Substitutions in a nanobody against a NIPSNAP domain protein

Target, from a NIPSNAP domain-containing protein of Chloroflexota: MKYALRNTWVCQRGKSPEAMTGFKAVAENYRNMGVVTRLYVDISGDMDVIVMELEIDSLDGYFKDHRAFYAGMDDATKGLIDGLNENTSSGKRVLYEIIEL

Starting nanobody (VHH): QLQLQESGPGLVKPSETLSLTCTVSGGSMRSDFFAWGWIRQPPGKGLEWIGHISYKGYAQYNPSLENRVTISVDTSKNQFSLKLSSVTAADTAVYYCARGFVLLLTVGEDDFDYRGQGTLVTVSS

Predicted complex (target, then binder):
């Protein structure tokens, strides 16, 4: 069974290039580990919106470990995340089951 | 209680292949959010990243070692392995297996959240 984890981020005005740099780095990490990852920008609707979507094969590590990461993050690991947080004002995460046709 | 345990020979002859296995217990390796890695610490030196692998078999290696290193994974045994060919005395080190978040690995390359106790491998005639 395969899932789509879709992350939608509203960038602060004028900060989309900096936010995109951070999202590209995260996306490359996942792609190097064999996760199909796509980045989208909104070009007709909401300005300054970036979407990162992962196709994942299992929910293992999502609820227990992935989310617990943010709860246990120390100051030393905040550099990448702070860069992303500084350039965005809000975010939404949606999990879909992918239906094979 | 995720635990990682290195195993393998502690002595390897020059020009031969160093071979280590990491056994993962207390959790499954089957996650898209983690990668499984090897690091080493030569005597009197800092930690050096060797490489890491996803449970699907996608690997990255330290460019300085990539011609000699292979990391493999066997999810049915909950294990992953290291092979380093054509060893010299410079490869003498404590070797650690580790787990890290895929999100963080490129930032630090040595930002693993779990690490084994380490095993000394000596390259000597």
């Amino acid at each position: 069974m395969k899932y789509a984890l879709r992350n939608t981020w509203v960038c602060q005005r004028g900060k989309s290039p900096e936010a995109m740099t951070g999202f590209k780095a995260v996306a490359e990490n996942y792609r190097n580990m064999g996760v199909v990852t796509r980045l989208y920008v909104d070009i007709s609707g909401d300005m300054d919106v970036i979407v990162m979507e992962l196709e994942i094969d299992s929910l293992d590590g999502y609820f227990k470990d992935h989310r617990a990461f943010y709860a246990g993050m120390d100051d030393a690991t905040k550099g990448l995340i702070d860069g992303l947080n500084e350039n965005t004002s809000s975010g939404k995460r949606v999990l879909y089951e992918i239906i094979e046709l | 209680q995720l635990q990682l345990q290195e195993s393998g020979p502690g002595l390897v002859k020059p020009s031969e292949t160093l071979s280590l296995t990491c056994t993962v217990s207390g959790g499954s390796m089957r996650s898209d959010f983690f990668a499984w890695g090897w690091i080493r610490q030569p005597p009197g030196k800092g930690l050096e990243w060797i490489g890491h692998i996803s449970y699907k078999g996608y690997a990255q290696y330290n460019p300085s070692l990539e011609n000699r290193v292979t990391i493999s994974v066997d999810t049915s045994k909950n294990q992953f392995s290291l092979k380093l060919s054509s060893v010299t005395a410079a490869d003498t080190a404590v070797y650690y297996c580790a787990r890290g978040f895929v999100l963080l690995l490129t930032v630090g390359e040595d930002d693993f959240d779990y690490r084994g106790q380490g095993t000394l491998v000596t390259v000597s005639s």

The site is largely helical. It combines nonpolar and aromatic target residues, including Y30, M33, I56, Y62 and F69, with polar N29 and acidic D57 and D65. All three binding loops of the nanobody, CDR1, CDR2 and CDR3, reach it. Residues are numbered sequentially along each chain, not by an antibody scheme.

Nothing here is measured: all structures and effects on binding are a model's predictions. Each step modifies the template, meaning the best design so far.

Problem 1. What does F33Q, in the binder's CDR1, do?

Solution. Predicted binding is greatly reduced. F33 nestles among the target's L5, Y30, I56, Y62 and H66, whereas glutamine hydrogen-bonds to Y30 and rests against D65. The polar bond apparently cannot replace a buried ring, and the template keeps F33.

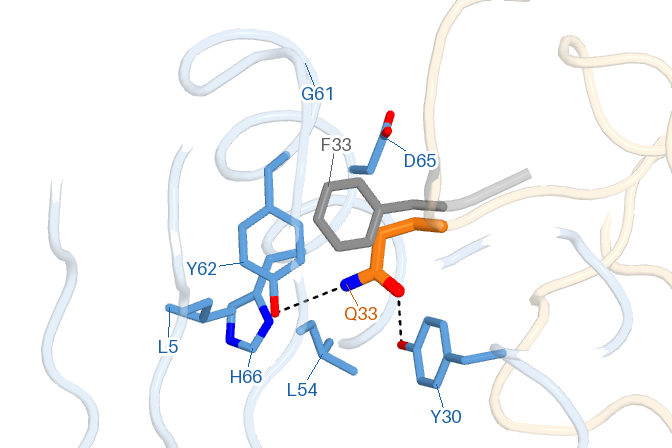
F33Q, with the old side chain in gray, the new in orange, and target residues including Y30, Y62 and D65 in blue. The close-ups each come from a single predicted structure, whose polar contacts are dashed; the text counts only contacts that most of the models share.

Problem 2. How does F33M fare at the same position?

Solution. It reduces predicted binding and is dropped. Methionine touches the target's Y62, D65 and H66 but misses L5, Y30 and I56. A flexible nonpolar chain seems to be only a partial substitute for the ring.

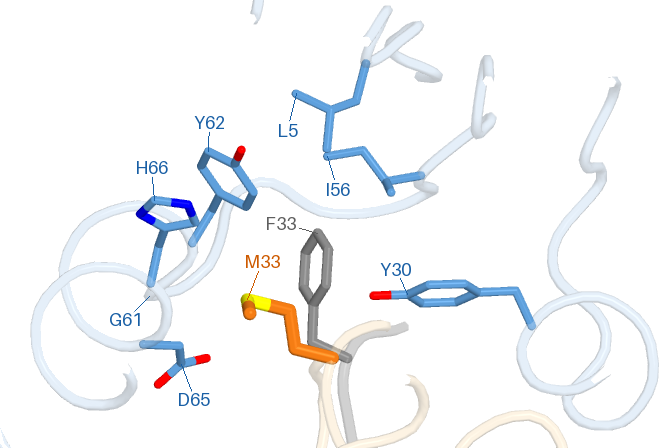
F33M among target residues L5, Y30, I56, Y62 and H66.

Problem 3. What follows from pairing F34N in CDR1 with L104W in CDR3?

Solution. The pair reduces predicted binding, so neither is kept. Asparagine nearly loses the contact F34 makes with target D65, while tryptophan lies against the target's G72 and M73 instead of leucine's partner, F69. Either substitution, or both, could be responsible.

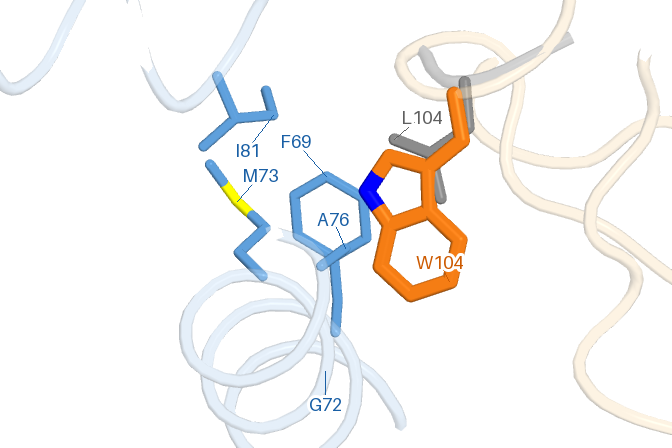
L104W near target residues F69, G72 and M73.

Problem 4. What is the effect of L105D in CDR3?

Solution. Predicted binding is sharply reduced, and leucine stays. L105 only grazes target N29, and the variant cannot be placed reliably on the target, so contacts do not explain the loss. A charge may be costly in this nonpolar stretch of loop.

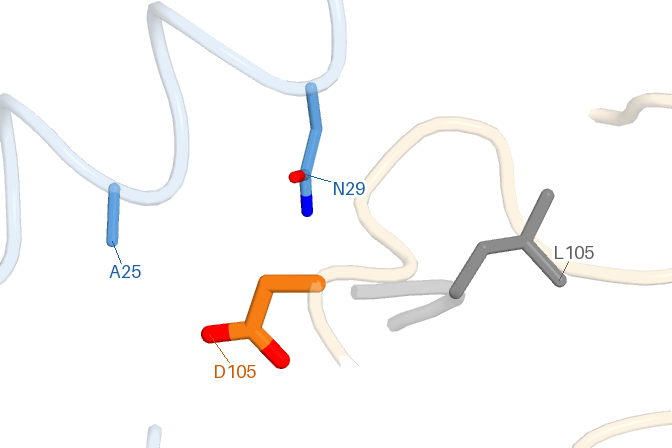
L105D, overlaid on the template's pose, near target residues A25 and N29.

Problem 5. Does H52W in CDR2 alter the prediction?

Solution. Predicted binding is essentially unchanged. Histidine rests against target M33, which tryptophan only brushes, suggesting that this particular contact contributes little. The template retains H52.

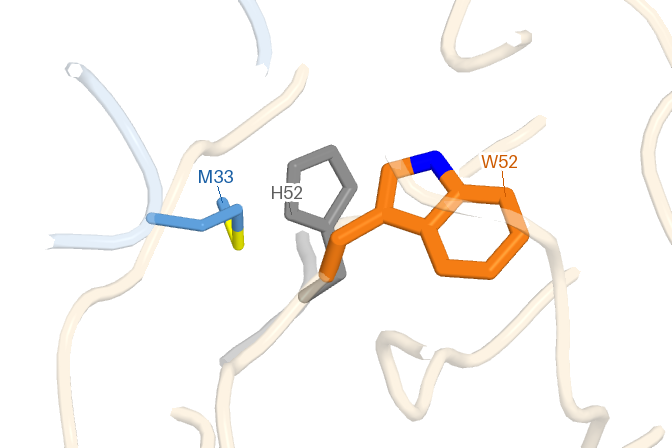
H52W beside target residue M33.

Problem 6. Back in CDR1, how does F33I compare with the template?

Solution. Predicted binding is reduced, so F33 remains. Isoleucine meets the target's Y62 and D65 but gives up L5, Y30, I56 and H66. Together, the substitutions here suggest that nonpolar character helps and that an aromatic ring fills the pocket best.

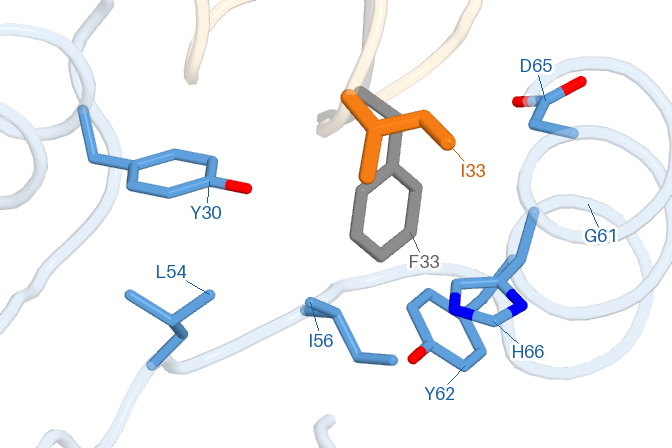
F33I among target residues Y30, I56, Y62 and D65.

Problem 7. What happens when D32R reverses a charge in CDR1?

Solution. The reversal greatly reduces predicted binding and is discarded. D32 lies near target D57, a like charge, but it also hydrogen-bonds to that residue's backbone and touches the target's V35 and I56. Arginine yields no dependable model of the complex. The short side chain's fit probably matters more than the repulsion.

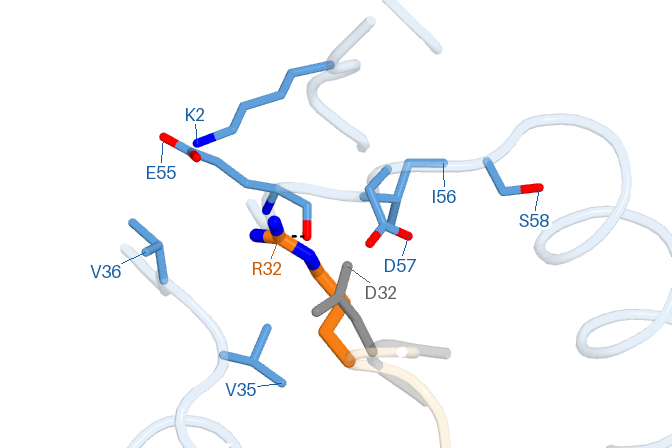
D32R near target residues V35, I56 and D57.

Problem 8. How does the design respond to S54D in CDR2?

Solution. Its predicted binding is strongly reduced, and serine is retained. S54 sits against target M33 and hydrogen-bonds to its backbone. The variant's placement is uncertain, but aspartate is larger, charged and lacks a hydroxyl donor, any of which might spoil that fit.

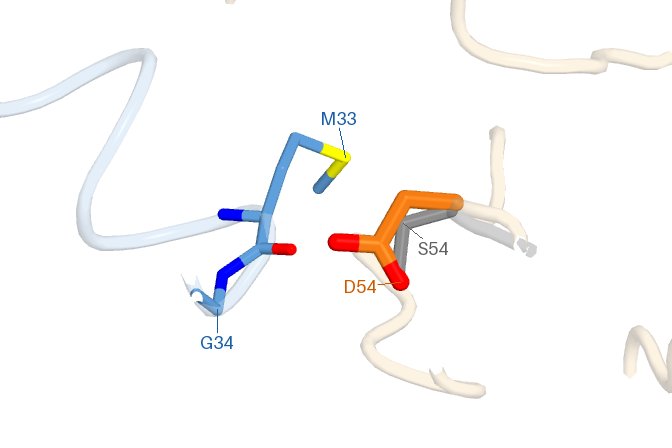
S54D, overlaid on the template's pose, beside target residues M33 and G34.

Problem 9. What do V102I and D111N, both in CDR3, do together?

Solution. They improve predicted binding, and both enter the template. Like valine, I102 touches the target's N29, Y30 and M33 and bonds to N29 through its own backbone. N111 grazes target L80, where D111 has no lasting contact. Binder residues F34, F101 and L103 gain contacts with the target's F69, Y70 and Y30 respectively, while D32 loses target V35. Fuller packing or removal of the charge may help, but their effects cannot be separated.

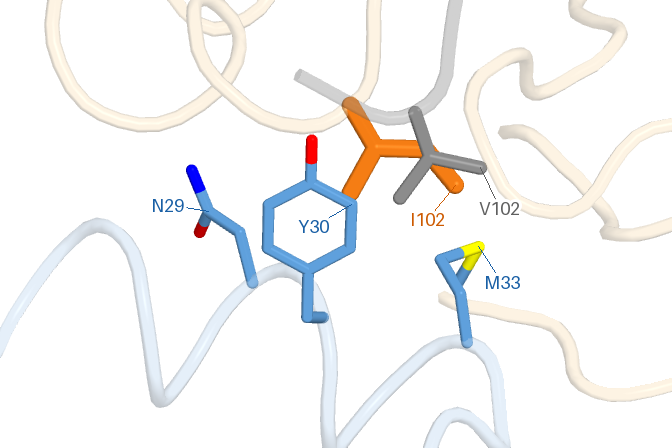
V102I against target residues N29, Y30 and M33.

Problem 10. What comes of S31H in CDR1?

Solution. Predicted binding is reduced, so serine stays. In this template S31 hydrogen-bonds to target D65. Histidine preserves that bond and adds packing against the target's G61 and D65, but binder residues F34 and L103 lose the target's F69 and L84 respectively. Those nonpolar losses may outweigh the local gain.

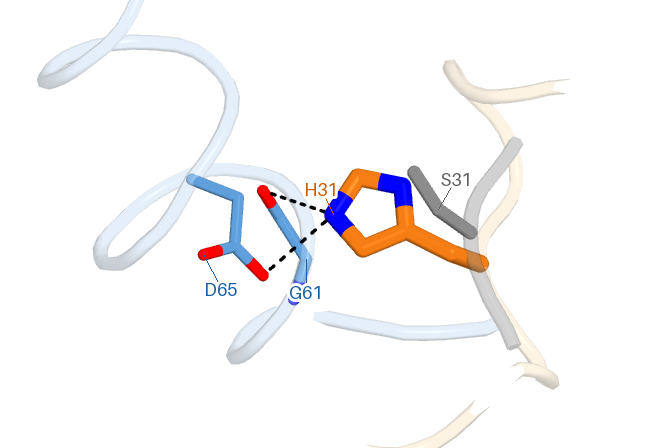
S31H beside target residues G61 and D65.

Problem 11. What does S54M do in CDR2?

Solution. It greatly reduces predicted binding and is set aside. Serine's hydrogen bond to the backbone of target M33 depends on a hydroxyl that methionine lacks, and no trustworthy bound arrangement emerges. With both aspartate and methionine faring badly, the position appears to need small size, a hydroxyl or both.

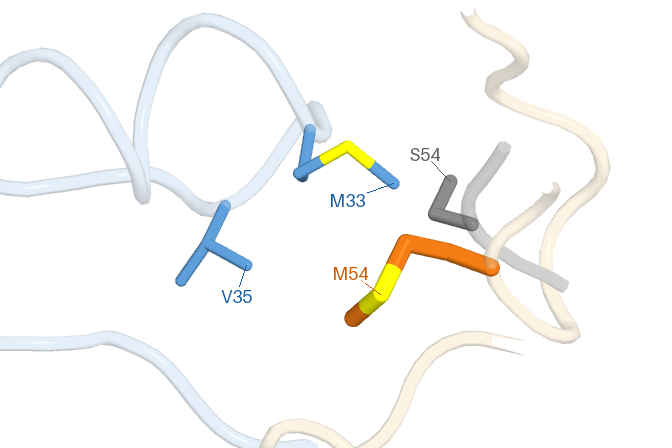
S54M near target residues M33 and V35.

Problem 12. How does T106F in CDR3 affect the design?

Solution. Predicted binding is improved, and F106 joins the template. Threonine scarcely reaches target N29, whereas phenylalanine lies against both A25 and N29. Binder residues F33 and A35 also pick up the target's D65 and M33 respectively. The ring plausibly covers helix surface that threonine leaves exposed.

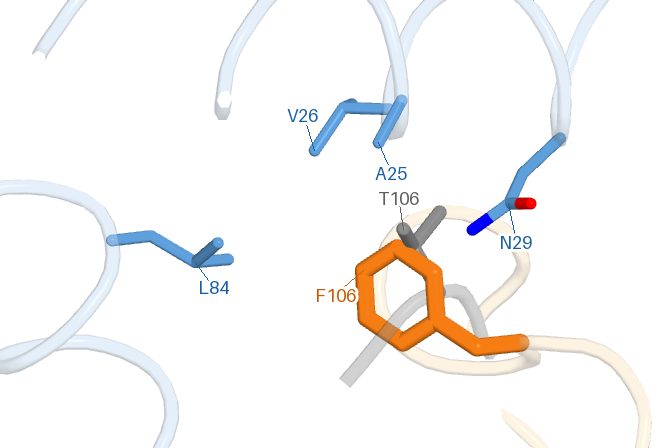
T106F near target residues A25, V26, N29 and L84.

Problem 13. What results when F34H exchanges one ring for another in CDR1?

Solution. The exchange reduces predicted binding and is not kept. Histidine holds on to target D65 but loses F69, and other contacts lapse, including that of binder F101 with target H66. A smaller, more polar ring is probably a poorer partner for F69, which fits the earlier result involving F34N.

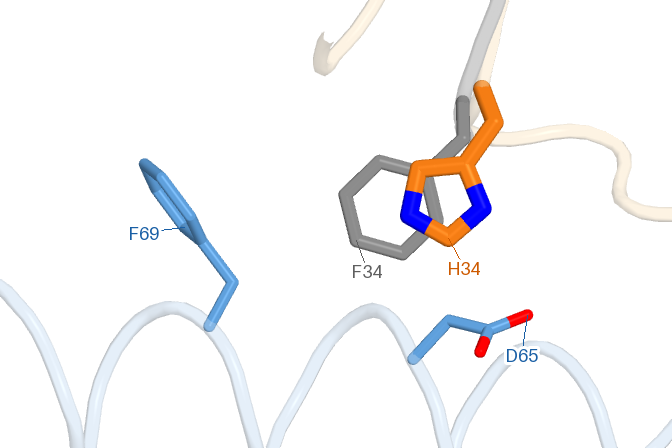
F34H beside target residues D65 and F69.

Problem 14. What is the outcome of L103P in CDR3?

Solution. Proline improves predicted binding and is carried forward. It keeps leucine's contacts with the target's V26 and Y30, and its backbone still bonds to N29. Binder K56 gains a hydrogen bond to the backbone of target G34, and F101 and L104 reach the target's I81 and L84 respectively, although S31 and F33 let go of target D65. Proline restricts backbone motion and may hold the loop in a suitable shape.

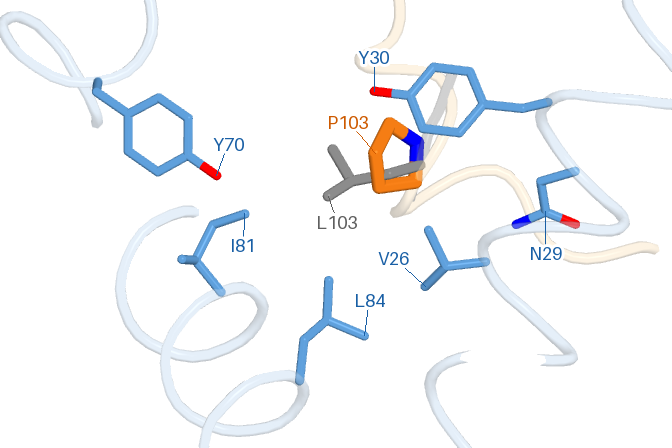
L103P among target residues V26, N29, Y30 and L84.

Problem 15. Does Y55H in CDR2 make a difference?

Solution. It leaves predicted binding about the same, and Y55 stays. Tyrosine hydrogen-bonds to target D57, while histidine finds no persistent partner. That bond seems to add little, perhaps because water can replace it.

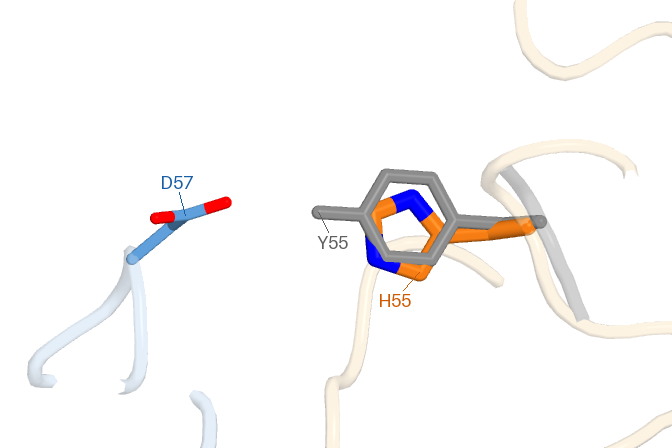
Y55H near target residue D57.

Problem 16. How does L104I in CDR3 turn out?

Solution. Predicted binding is practically unchanged, so the template keeps leucine. L104 touches the target's L80, I81 and L84, and isoleucine retains L80 and L84. The two isomers appear to cover this nonpolar patch about equally well.

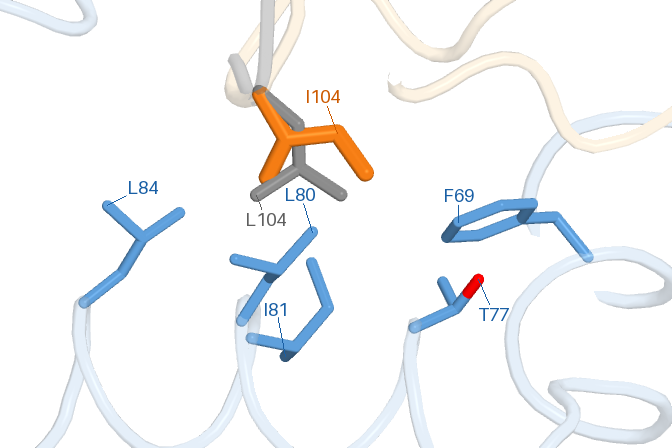
L104I near target residues L80, I81 and L84.

Problem 17. What happens with I102Y in CDR3?

Solution. Predicted binding is greatly reduced, and I102 remains. Tyrosine keeps isoleucine's contacts and adds target V35, with some gains elsewhere too. In CDR2, however, Y55 and K56 lose their hydrogen bonds to the target's D57 and G34, and Q60 loses target M33. The bulky ring may wedge that loop away.

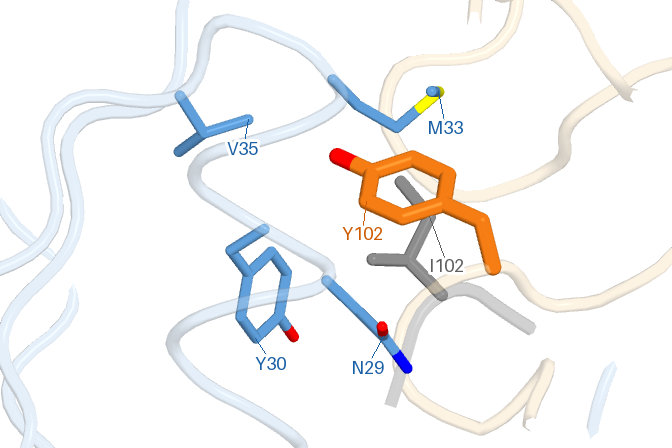
I102Y against target residues N29, Y30, M33 and V35.

Problem 18. What does a positive charge, introduced by S31K, do in CDR1?

Solution. Predicted binding is effectively unchanged, and lysine is not adopted. Serine now only skims target D65, whereas lysine forms a salt bridge with it. The cost of shedding water, or the new proximity of binder K56 to the like-charged target K2, may cancel the benefit.

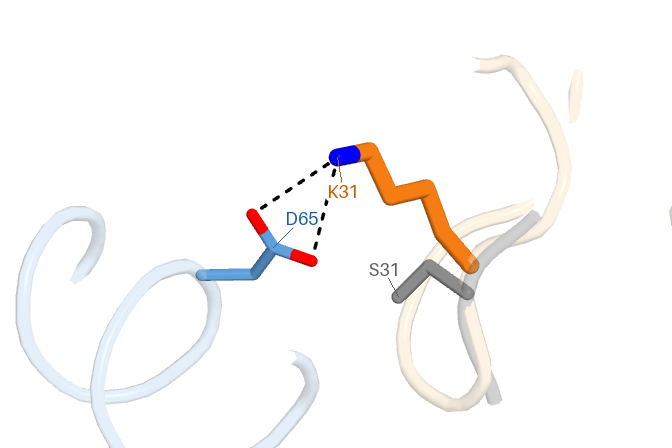
S31K beside target residue D65.

The best design carries V102I, L103P, T106F and D111N. Its predicted binding is greatly improved over the start, and its interface is modelled with confidence.

Final nanobody: QLQLQESGPGLVKPSETLSLTCTVSGGSMRSDFFAWGWIRQPPGKGLEWIGHISYKGYAQYNPSLENRVTISVDTSKNQFSLKLSSVTAADTAVYYCARGFIPLLFVGEDNFDYRGQGTLVTVSS

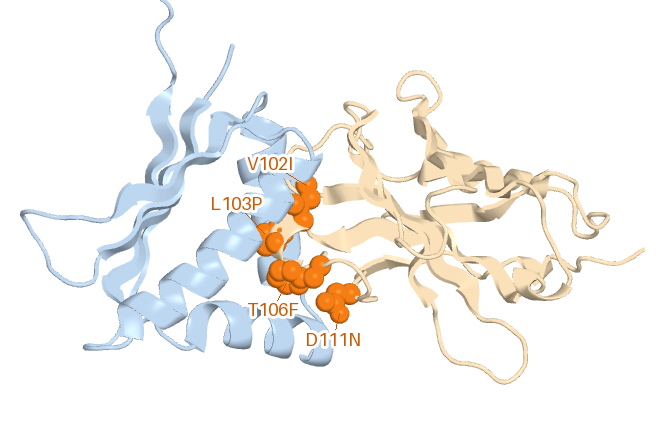
The final complex, with the target in pale blue, the binder in pale orange, and side chains that differ from the start as orange spheres.

Against this target, the predictions favor aromatic anchors in CDR1: F33 in the pocket lined by the target's L5, Y30, I56, Y62 and H66, and F34 against its D65 and F69. They also favor short side chains that hydrogen-bond to the target's backbone, namely binder D32 and S54.

In CDR3 they favor a closely fitted nonpolar surface: a medium-sized aliphatic residue at 102 and proline at 103 beside the target's N29 and Y30, leucine or isoleucine at 104 against its L80 and L84, and phenylalanine at 106 over its A25 and N29. Binder positions 52 and 55 tolerate the substitutions tried, and extra contacts from position 31 bring no predicted gain.

The predictions argue against replacing the binder's F33 or F34 with smaller or more polar residues, reversing the charge at 32, enlarging S54, or placing tyrosine at 102 or aspartate at 105.